Scientist: The target is a CinA C-terminal domain-containing protein from Micrococcales.

Target sequence: MTLAADLVAELTRRRLTVAVAESLTGGALVSELVSVPGASAVVRGGVVAYQTELKHTLLGVDAELLARHGPVHPDVAASMATGVRDRLAADGHPADIGLATTGVAGPDPQSGHEPGTVFVGLAVPGGVRVVSLSLTGDRQAIRNATVSESLAVLDRWLVETRE

Starting binder: QPARYHEFPYLEVDGALFPLPPPDALPDGVTVDLRVQLGGRRFEAPMSSAVLRDSAALRARAREYAREFARELR

Structure prediction before any mutation:
């Protein structure tokens, strides 16, 4: 059983929905969740806000924040996670959980950040957190590790809140 | 596998997102200007260190700011 399968099963049990906002992962994070049979019960979908401006226009991240700090910043990841819940509302109901990725896959640095600098945003009932990652490897290894670590961030919250 | 892991906490109240400074780094008697995100904009929310250390006071003050900023967005 994959971590994604475990997550879909637990989210289903708790009747929690998840929306995904991606940058460097390019859709691979939501794809991993959707690969699980029955994911449509809990996965609202995903937004790939790859260009910096699209983080503002698609997800509502503050434009001045993006101009000042660029797309790779903990506040940007937090805002992507909170924003995607509302933007993927169904029947007037935001998703319960937002899961977001932004960072530098490489091979070149971006905006003063080395490849492997990644922020994972998690917005859940009761709080928001951002996890900073320092990953190693080539572009695809960094993207793959970001997917795995983002699922682990969500899993850690589910474990923490298991009664 | 990540080489390092670090977490940044935020408080969300009425749609407004408050970044929280590390509480043990704040001296007594200071005011911190929090950069709050709401409605695709950023606002400044000064809070005293005393408020930031008191969970109930923090949530109450954050709710007051969130209501003020929501009115400014209209």
């Amino acid at each position: 059983m994959t971590l994604a399968a475990d997550l879909v099963a637990e989210l289903t049990r708790r009747r929690l929905t998840v929306a995904v906002a991606e940058s460097l992962t390019g859709g691979a994070l939501v794809s991993e969740l959707v690969s699980v049979p029955g994911a449509s019960a809990v996965v609202r979908g995903g937004v790939v806000a790859y260009q910096t401006e699209l983080k503002h226009t698609l997800l509502g991240v503050d434009a001045e924040l993006l101009a000042r700090h660029g797309p790779v910043h903990p506040d940007v990841a937090a805002s992507m996670a909170t924003g995607v819940r509302d933007r993927l509302a169904a029947d007037g109901h935001p998703a319960d959980i937002g899961l977001a990725t932004t960072g530098v896959a490489g091979p070149d640095p971006q905006s003063g950040h080395e490849p492997g600098t990644v922020f994972v945003g998690l917005a859940v009932p009761g709080g928001v957190r951002v996890v900073s990652l320092s990953l190693t490897g080539d572009r695809q290894a960094i993207r793959n590790a970001t997917v795995s670590e983002s699922l682990a961030v969500l899993d850690r919250w589910l474990v923490e809140t298991r009664e | 596998q990540p080489a390092r892991y670090h977490e940044f906490p935020y408080l969300e109240v009425d749609g407004a997102l408050f970044p929280l400074p590390p509480p043990d780094a704040l001296p007594d008697g200071v005011t911190v200007d929090l950069r709050v995100q709401l409605g695709g904009r950023r606002f400044e929310a000064p809070m005293s260190s005393a408020v930031l250390r008191d969970s109930a006071a923090l949530r109450a003050r954050a709710r007051e700011y969130a209501r003020e900023f929501a009115r400014e967005l209209r």

All structures and effects discussed here are computed, and none has been confirmed by experiment.

The first step mutates the binder with R4Y, E7Y and G40Q. E7 forms a salt bridge with target R129, while the loop residues R4 and G40 only graze the target. What happens?

Colleague: The variant is predicted to bind far more weakly, and the starting design stays. It has no reliable modelled pose, so its contacts are unknown. Losing the salt bridge may matter, but any of the three mutations could be responsible.

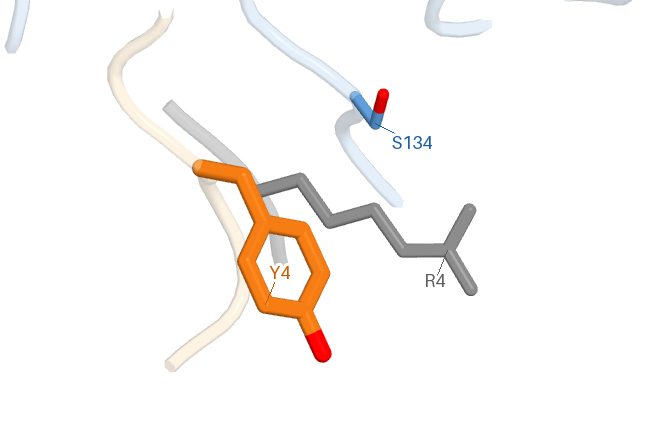
R4Y beside target S134, with the old side chain in gray, the new one in orange and target residues in blue. Only one of the repeated predictions is pictured each time, with dashes for its possible hydrogen bonds; a bond that most other predictions lack is treated as absent in the text.

Scientist: What about H6R and F8Y in the binder's first strand? H6 pairs its backbone with target S132, and F8 pairs with target V130 while resting against P74, F119 and V130.

Colleague: Predicted binding is improved, making this the best design so far. R6 keeps the pairing and adds a backbone hydrogen bond to target S132, and Y8 keeps the same ring contacts. The strand may be held more firmly, though neither mutation can be credited alone.

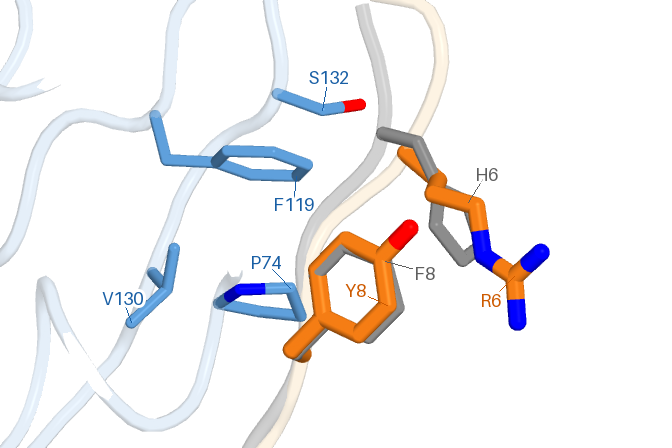
F8Y and H6R with target P74, F119, V130 and S132.

Scientist: On top of that come Y5R, Q37M and L38F. Y5 now just brushes target S132, Q37 hydrogen-bonds to target S79, and L38 has no lasting contact.

Colleague: Together they are predicted to stabilize the complex, and all three carry forward. R5 forms a salt bridge with target E149 and lies against V131 and R156, despite sharing the latter's charge. M37 rests on target D75, while F38 makes no steady contact. Binder A3 and R4 also engage target E149 and S134, so a better anchored N-terminal loop is a plausible reason.

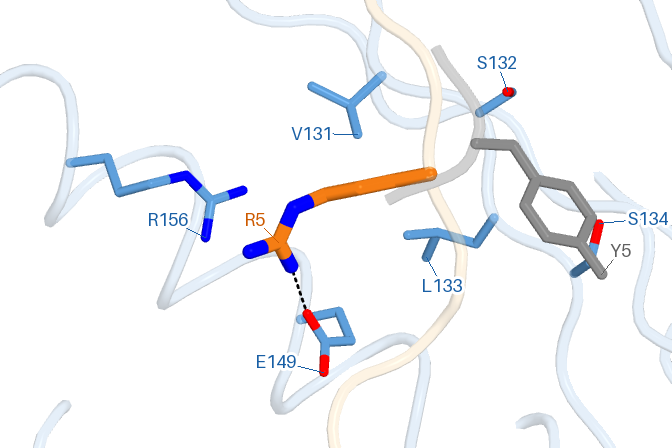
Y5R among target V131, S132, E149 and R156.

Scientist: How do R6Q and R41K fare? R6 holds target S132 through its backbone, and R41 hardly reaches target D62.

Colleague: They are expected to hurt and are dropped. Both positions keep their contacts, and only binder A3's contact with target E149 disappears. That leaves the decline largely unexplained.

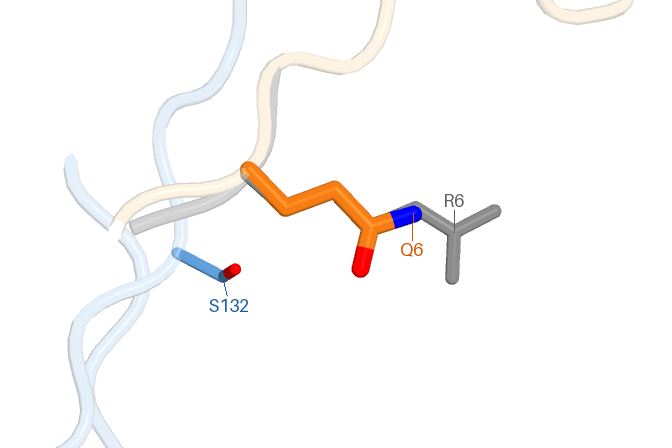
R6Q next to target S132.

Scientist: Take Y10M, E12Y and M37N. Y10 pairs with target V128, hydrogen-bonds to P74 and D75, and packs against D75, A78 and V128 through V130. E12 has a salt bridge with target R85 and touches V128, and M37 lies on target D75.

Colleague: Predicted binding is sharply reduced, so none is kept. The binder can no longer be placed with any certainty. Methionine lacks tyrosine's ring and hydroxyl, and tyrosine lacks glutamate's charge, so the strand probably loses important anchors together.

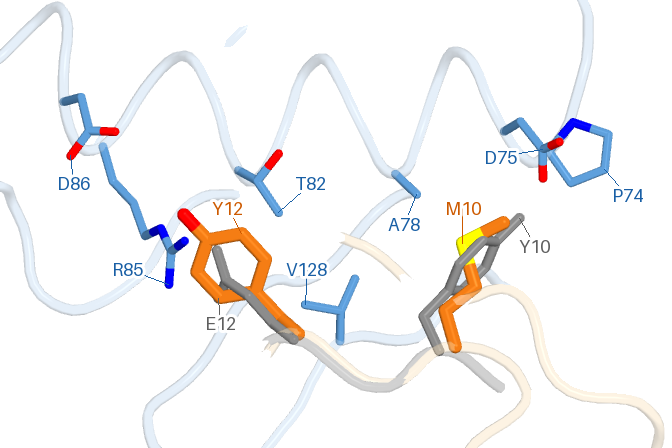
Y10M and E12Y, laid onto the earlier design's pose, near target P74, D75, A78, R85 and V128.

Scientist: And A3L, R5G and R6K? A3 touches target E149, R5 bridges to E149 and lies against V131 and R156, and R6 pairs with target S132.

Colleague: Predicted binding is essentially unchanged, and the best design so far stands. L3 only grazes target S132, and binder R4 loses its pairing with target S134. K6 keeps its backbone bonds, and G5 gains one to target S132, which may offset the lost side chain. The salt bridge at position 5 appears dispensable in this combination.

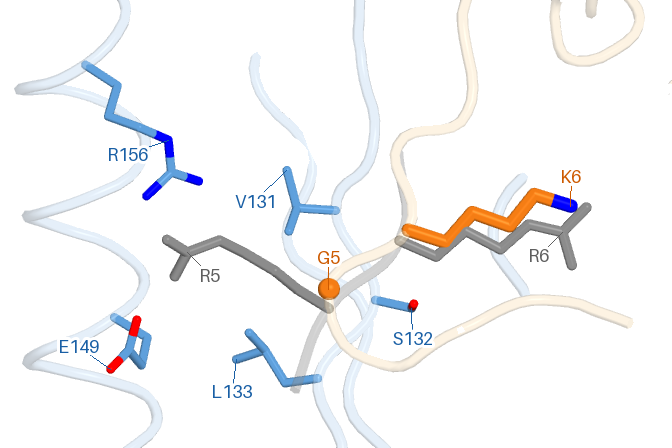
R5G and R6K with target V131, S132, E149 and R156.

Scientist: The next step has R4N, Y10F and G40Y. R4 pairs with target S134, Y10 both packs and hydrogen-bonds around target P74 and D75, and G40 skims target G60, D62 and A63.

Colleague: This set is predicted to destabilize the complex severely and is discarded. N4 retains the pairing, and Y40 gains contact with target G60 and a hydrogen bond to R87. F10 keeps most of the packing but loses the hydrogen bonds to target P74 and D75. The missing hydroxyl is the likeliest cause, although it isn't tested alone.

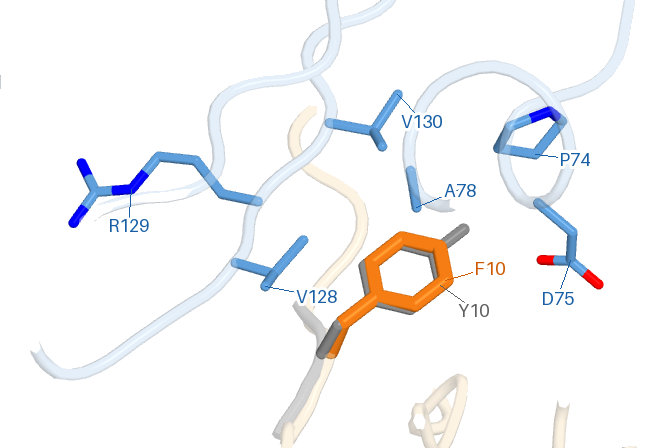
Y10F among target P74, D75, A78, V128 and V130.

Scientist: What follows from A3S and E12D? A3 sits against target E149, and E12 bridges to target R85 while lying across V128.

Colleague: They are expected to hurt a great deal, so neither stays. S3 leaves target E149 and scarcely meets S134. D12 still bridges to target R85 but loses V128, and binder Y10 loses target R129. Aspartate is one carbon shorter, which suggests that reach matters as well as charge, though A3S may contribute.

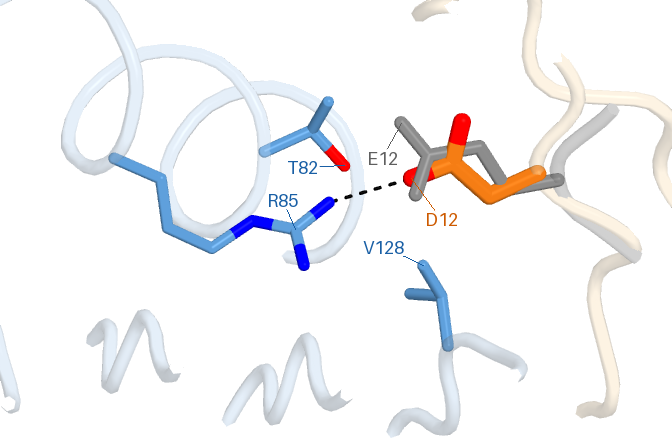
E12D with target T82, R85 and V128.

Scientist: Suppose two arginines become acids, R6E and R35E. R6 bonds to target S132 through its backbone. R35, in the third strand, hydrogen-bonds to target H69 and sits near the similarly charged R68.

Colleague: That variant is predicted to bind more weakly and is set aside. E35 turns the repulsion into a salt bridge with target R68, but gives up H69. E6 keeps its backbone bonds, while binder A3 loses target E149. The new charge pair apparently doesn't cover the costs, whose source is unclear.

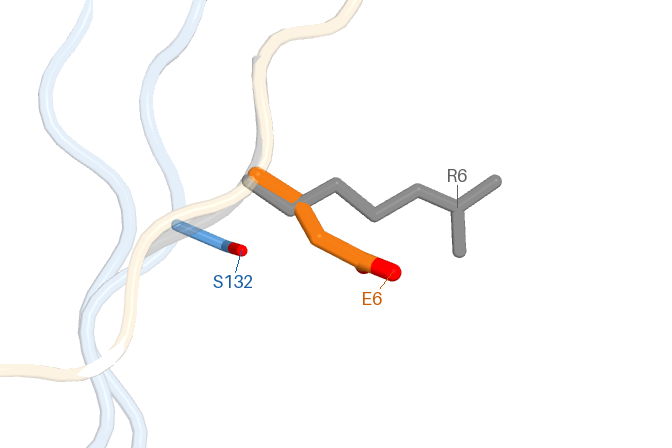
R6E beside target S132.

Scientist: What if R6E comes with R5D? That changes the residue paired with target S132 and the one contacting target V131, E149 and R156.

Colleague: Predicted binding is reduced, and the pair is dropped. E6 holds its backbone bonds, and D5 hydrogen-bonds to target S132 and S134. However, the salt bridge goes, and binder A3, R4 and Y10 each lose a contact. Since the variant with G5 and K6 held level, the trouble may be added negative charge near target E149.

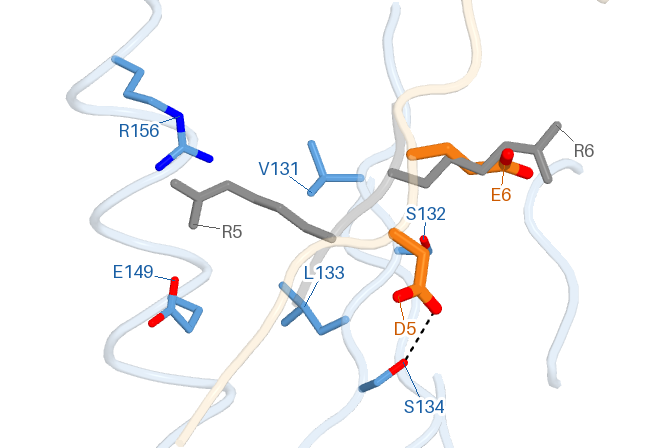
R5D and R6E with target V131, S132, S134, E149 and R156.

Scientist: Now P19R, R35D and R59F. P19 and R59 lightly touch target D75 and G126 respectively, and R35 lies by target R68 and H69.

Colleague: The complex is predicted to be much less stable, so these go no further. R19 gains a salt bridge with target D75, but D35 puts a negative charge near that same aspartate. F59 has no lasting contact, and binder L17 loses target T82. Repulsion and disturbed packing could both outweigh the new bridge.

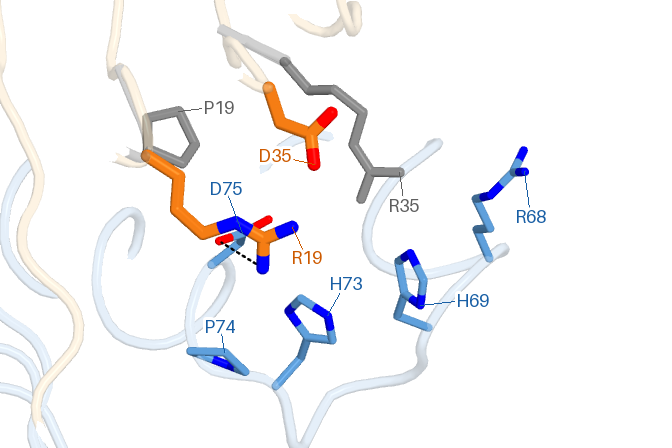
P19R and R35D near target R68, H69 and D75.

Scientist: How about P9H and A62G? P9, in the first strand, just brushes target V128. Binder A62 is in a helix and makes no steady target contact.

Colleague: The variant is predicted to bind more tightly and becomes the best design so far. H9 only grazes target V128 and R129, and G62 stays out of contact. Binder R41 gains a backbone hydrogen bond to target D62, while binder A3, R4 and R6 each lose a contact. Removing proline might relax the strand, but the contacts don't explain the gain.

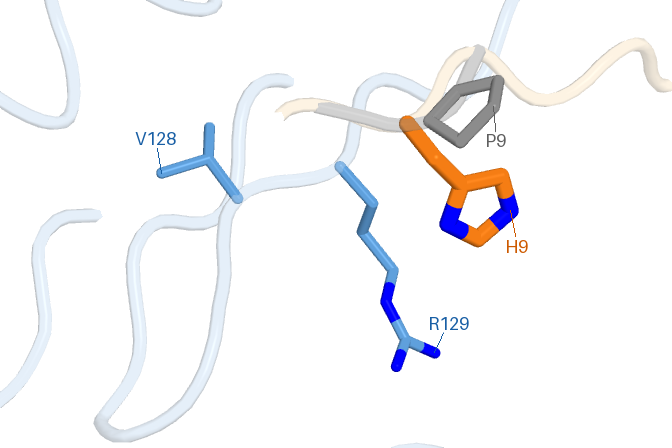
P9H beside target V128 and R129.

Scientist: From that design, consider P19A and D33P. P19 has a glancing contact with target D75, and D33 has no steady partner on the target.

Colleague: Predicted binding stays about the same, and neither is adopted. The new residues are just as uninvolved. Binder R35 takes over a salt bridge to target D75 from binder R42, which also leaves target D62. The exchange may roughly balance.

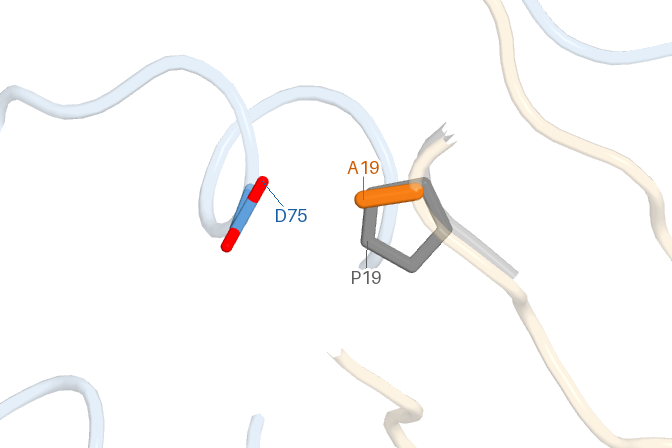
P19A near target D75.

Scientist: And P19A with A25E? P19 again skims target D75, and A25 is a loop residue with no lasting target contact.

Colleague: This is expected neither to help nor to hurt, so the best design so far remains. A19 still skims target D75, and E25 finds no partner. The same arginine exchange occurs, with binder R42 now near target R68. These peripheral positions seem to tolerate the substitutions.

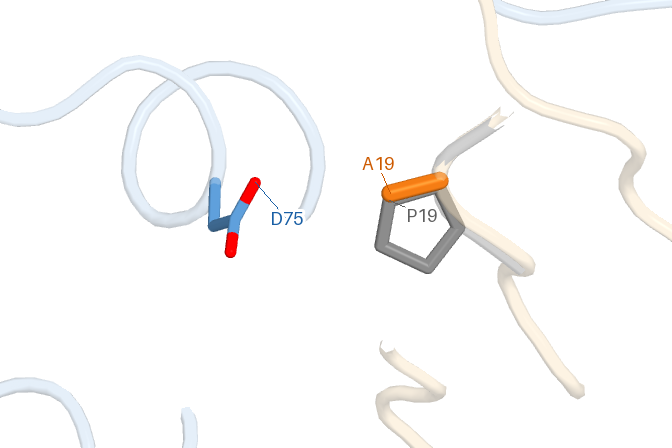
P19A, from the variant carrying A25E, near target D75.

Scientist: Then there are R5E, R6F and L17D. R5 bridges to target E149 and lies against V131 and L133, and R6 pairs with target S132. L17, in the second strand, nestles against target A78, T82 and V128.

Colleague: Much weaker binding is predicted, with no dependable pose, and the set is discarded. E5 would face another acid, and D17 would push a charge into a largely nonpolar patch. Either could be costly, and F6's share is unknown.

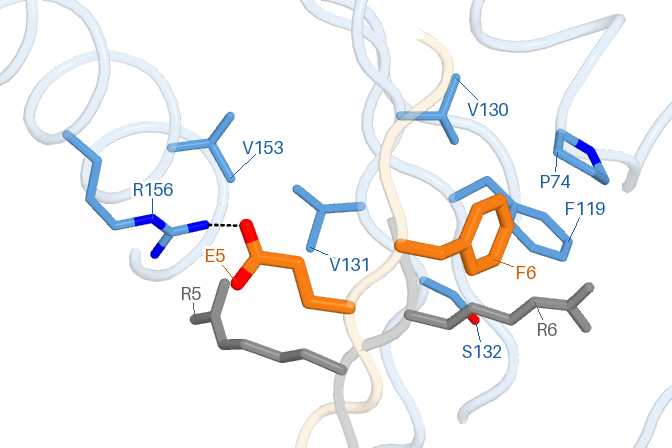
R5E and R6F near target F119, V130, V131, S132 and R156.

Scientist: What do A3V, Y8W and M37E do? A3 now has no steady contact, Y8 sits against target P74, F119 and V130, and M37 rests on target D75.

Colleague: They are predicted to destabilize the complex greatly and aren't retained. V3 reaches target L133 and L135, and W8 keeps the ring contacts and adds S132. E37 shifts to target L65 and the similarly charged D62, while binder E12, R41 and R42 all lose contacts. An acid between target D62 and D75 is a likely culprit, though the larger ring could also disturb the fit.

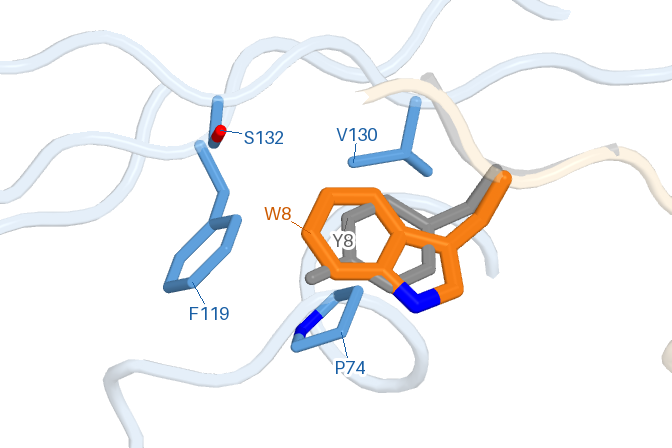
Y8W with target P74, F119, V130 and S132.

Scientist: Another step combines R4N and E7Y. In this design R4 only skirts target S132 through S134, and E7 lies against target V131.

Colleague: Predicted binding falls steeply, and both are dropped. The binder shifts, with Y7 against target V128 and V130 and N4 out of steady contact. Binder Y8 loses target F119, and binder R41 and R42 lose target D62. Tyrosine may draw the strand out of alignment, but both E7Y variants also replace R4, so the effects can't be separated.

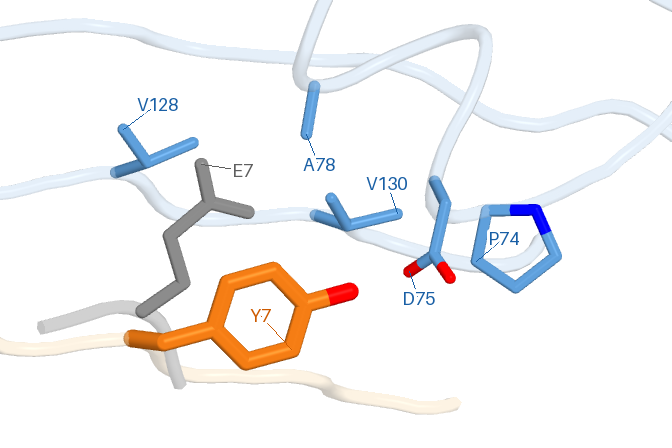
E7Y, with the old binder laid onto the new pose, near target P74, D75, A78, V128 and V130.

Scientist: What about E12D with R41W? E12 contacts target R85 and V128, and R41 has its backbone hydrogen bond to target D62.

Colleague: The pair is expected to hurt and isn't kept. W41 loses that bond. D12 retains the salt bridge with target R85 and picks up backbone pairing with G126 and contact with G127, but again leaves V128. Both aspartate variants fit a preference for glutamate's length, though neither isolates it.

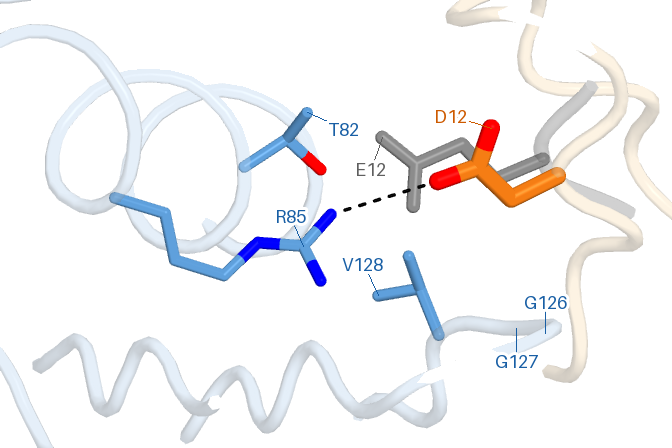
E12D among target R85, G126, G127 and V128.

Scientist: Which design is best overall, and what does this target want?

Colleague: It carries Y5R, H6R, F8Y, P9H, Q37M, L38F and A62G. It is predicted to bind far more tightly than the start, with a confidently modelled interface.

Final binder: QPARRREYHYLEVDGALFPLPPPDALPDGVTVDLRVMFGGRRFEAPMSSAVLRDSAALRARGREYAREFARELR

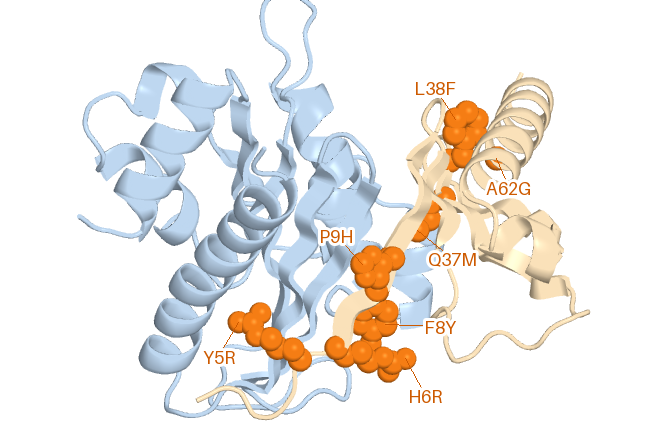
The final complex, with the target in pale blue, the binder in pale orange and side chains that differ from the start as orange spheres.

The predictions favor a binder strand whose positions 6, 8 and 10 pair with target S132, V130 and V128. Position 8 suits a ring such as tyrosine against target P74 and F119. Position 10 favors tyrosine, with its hydroxyl near target P74 and D75. Position 12 favors glutamate, long enough to lie on target V128 while bridging to R85, and leucine at 17 covers target A78, T82 and V128.

Around that core, arginine at 5 complements target E149 but appears replaceable, arginine or lysine suits 6, and methionine at 37 and the arginines at 41 and 42 fit near target D62 and D75.

The predictions discourage acids at binder positions 5, 6, 17, 35 and 37, replacing R4, E7 or Y10, and shortening E12. Because these mutations all come in combinations, each individual preference remains an inference.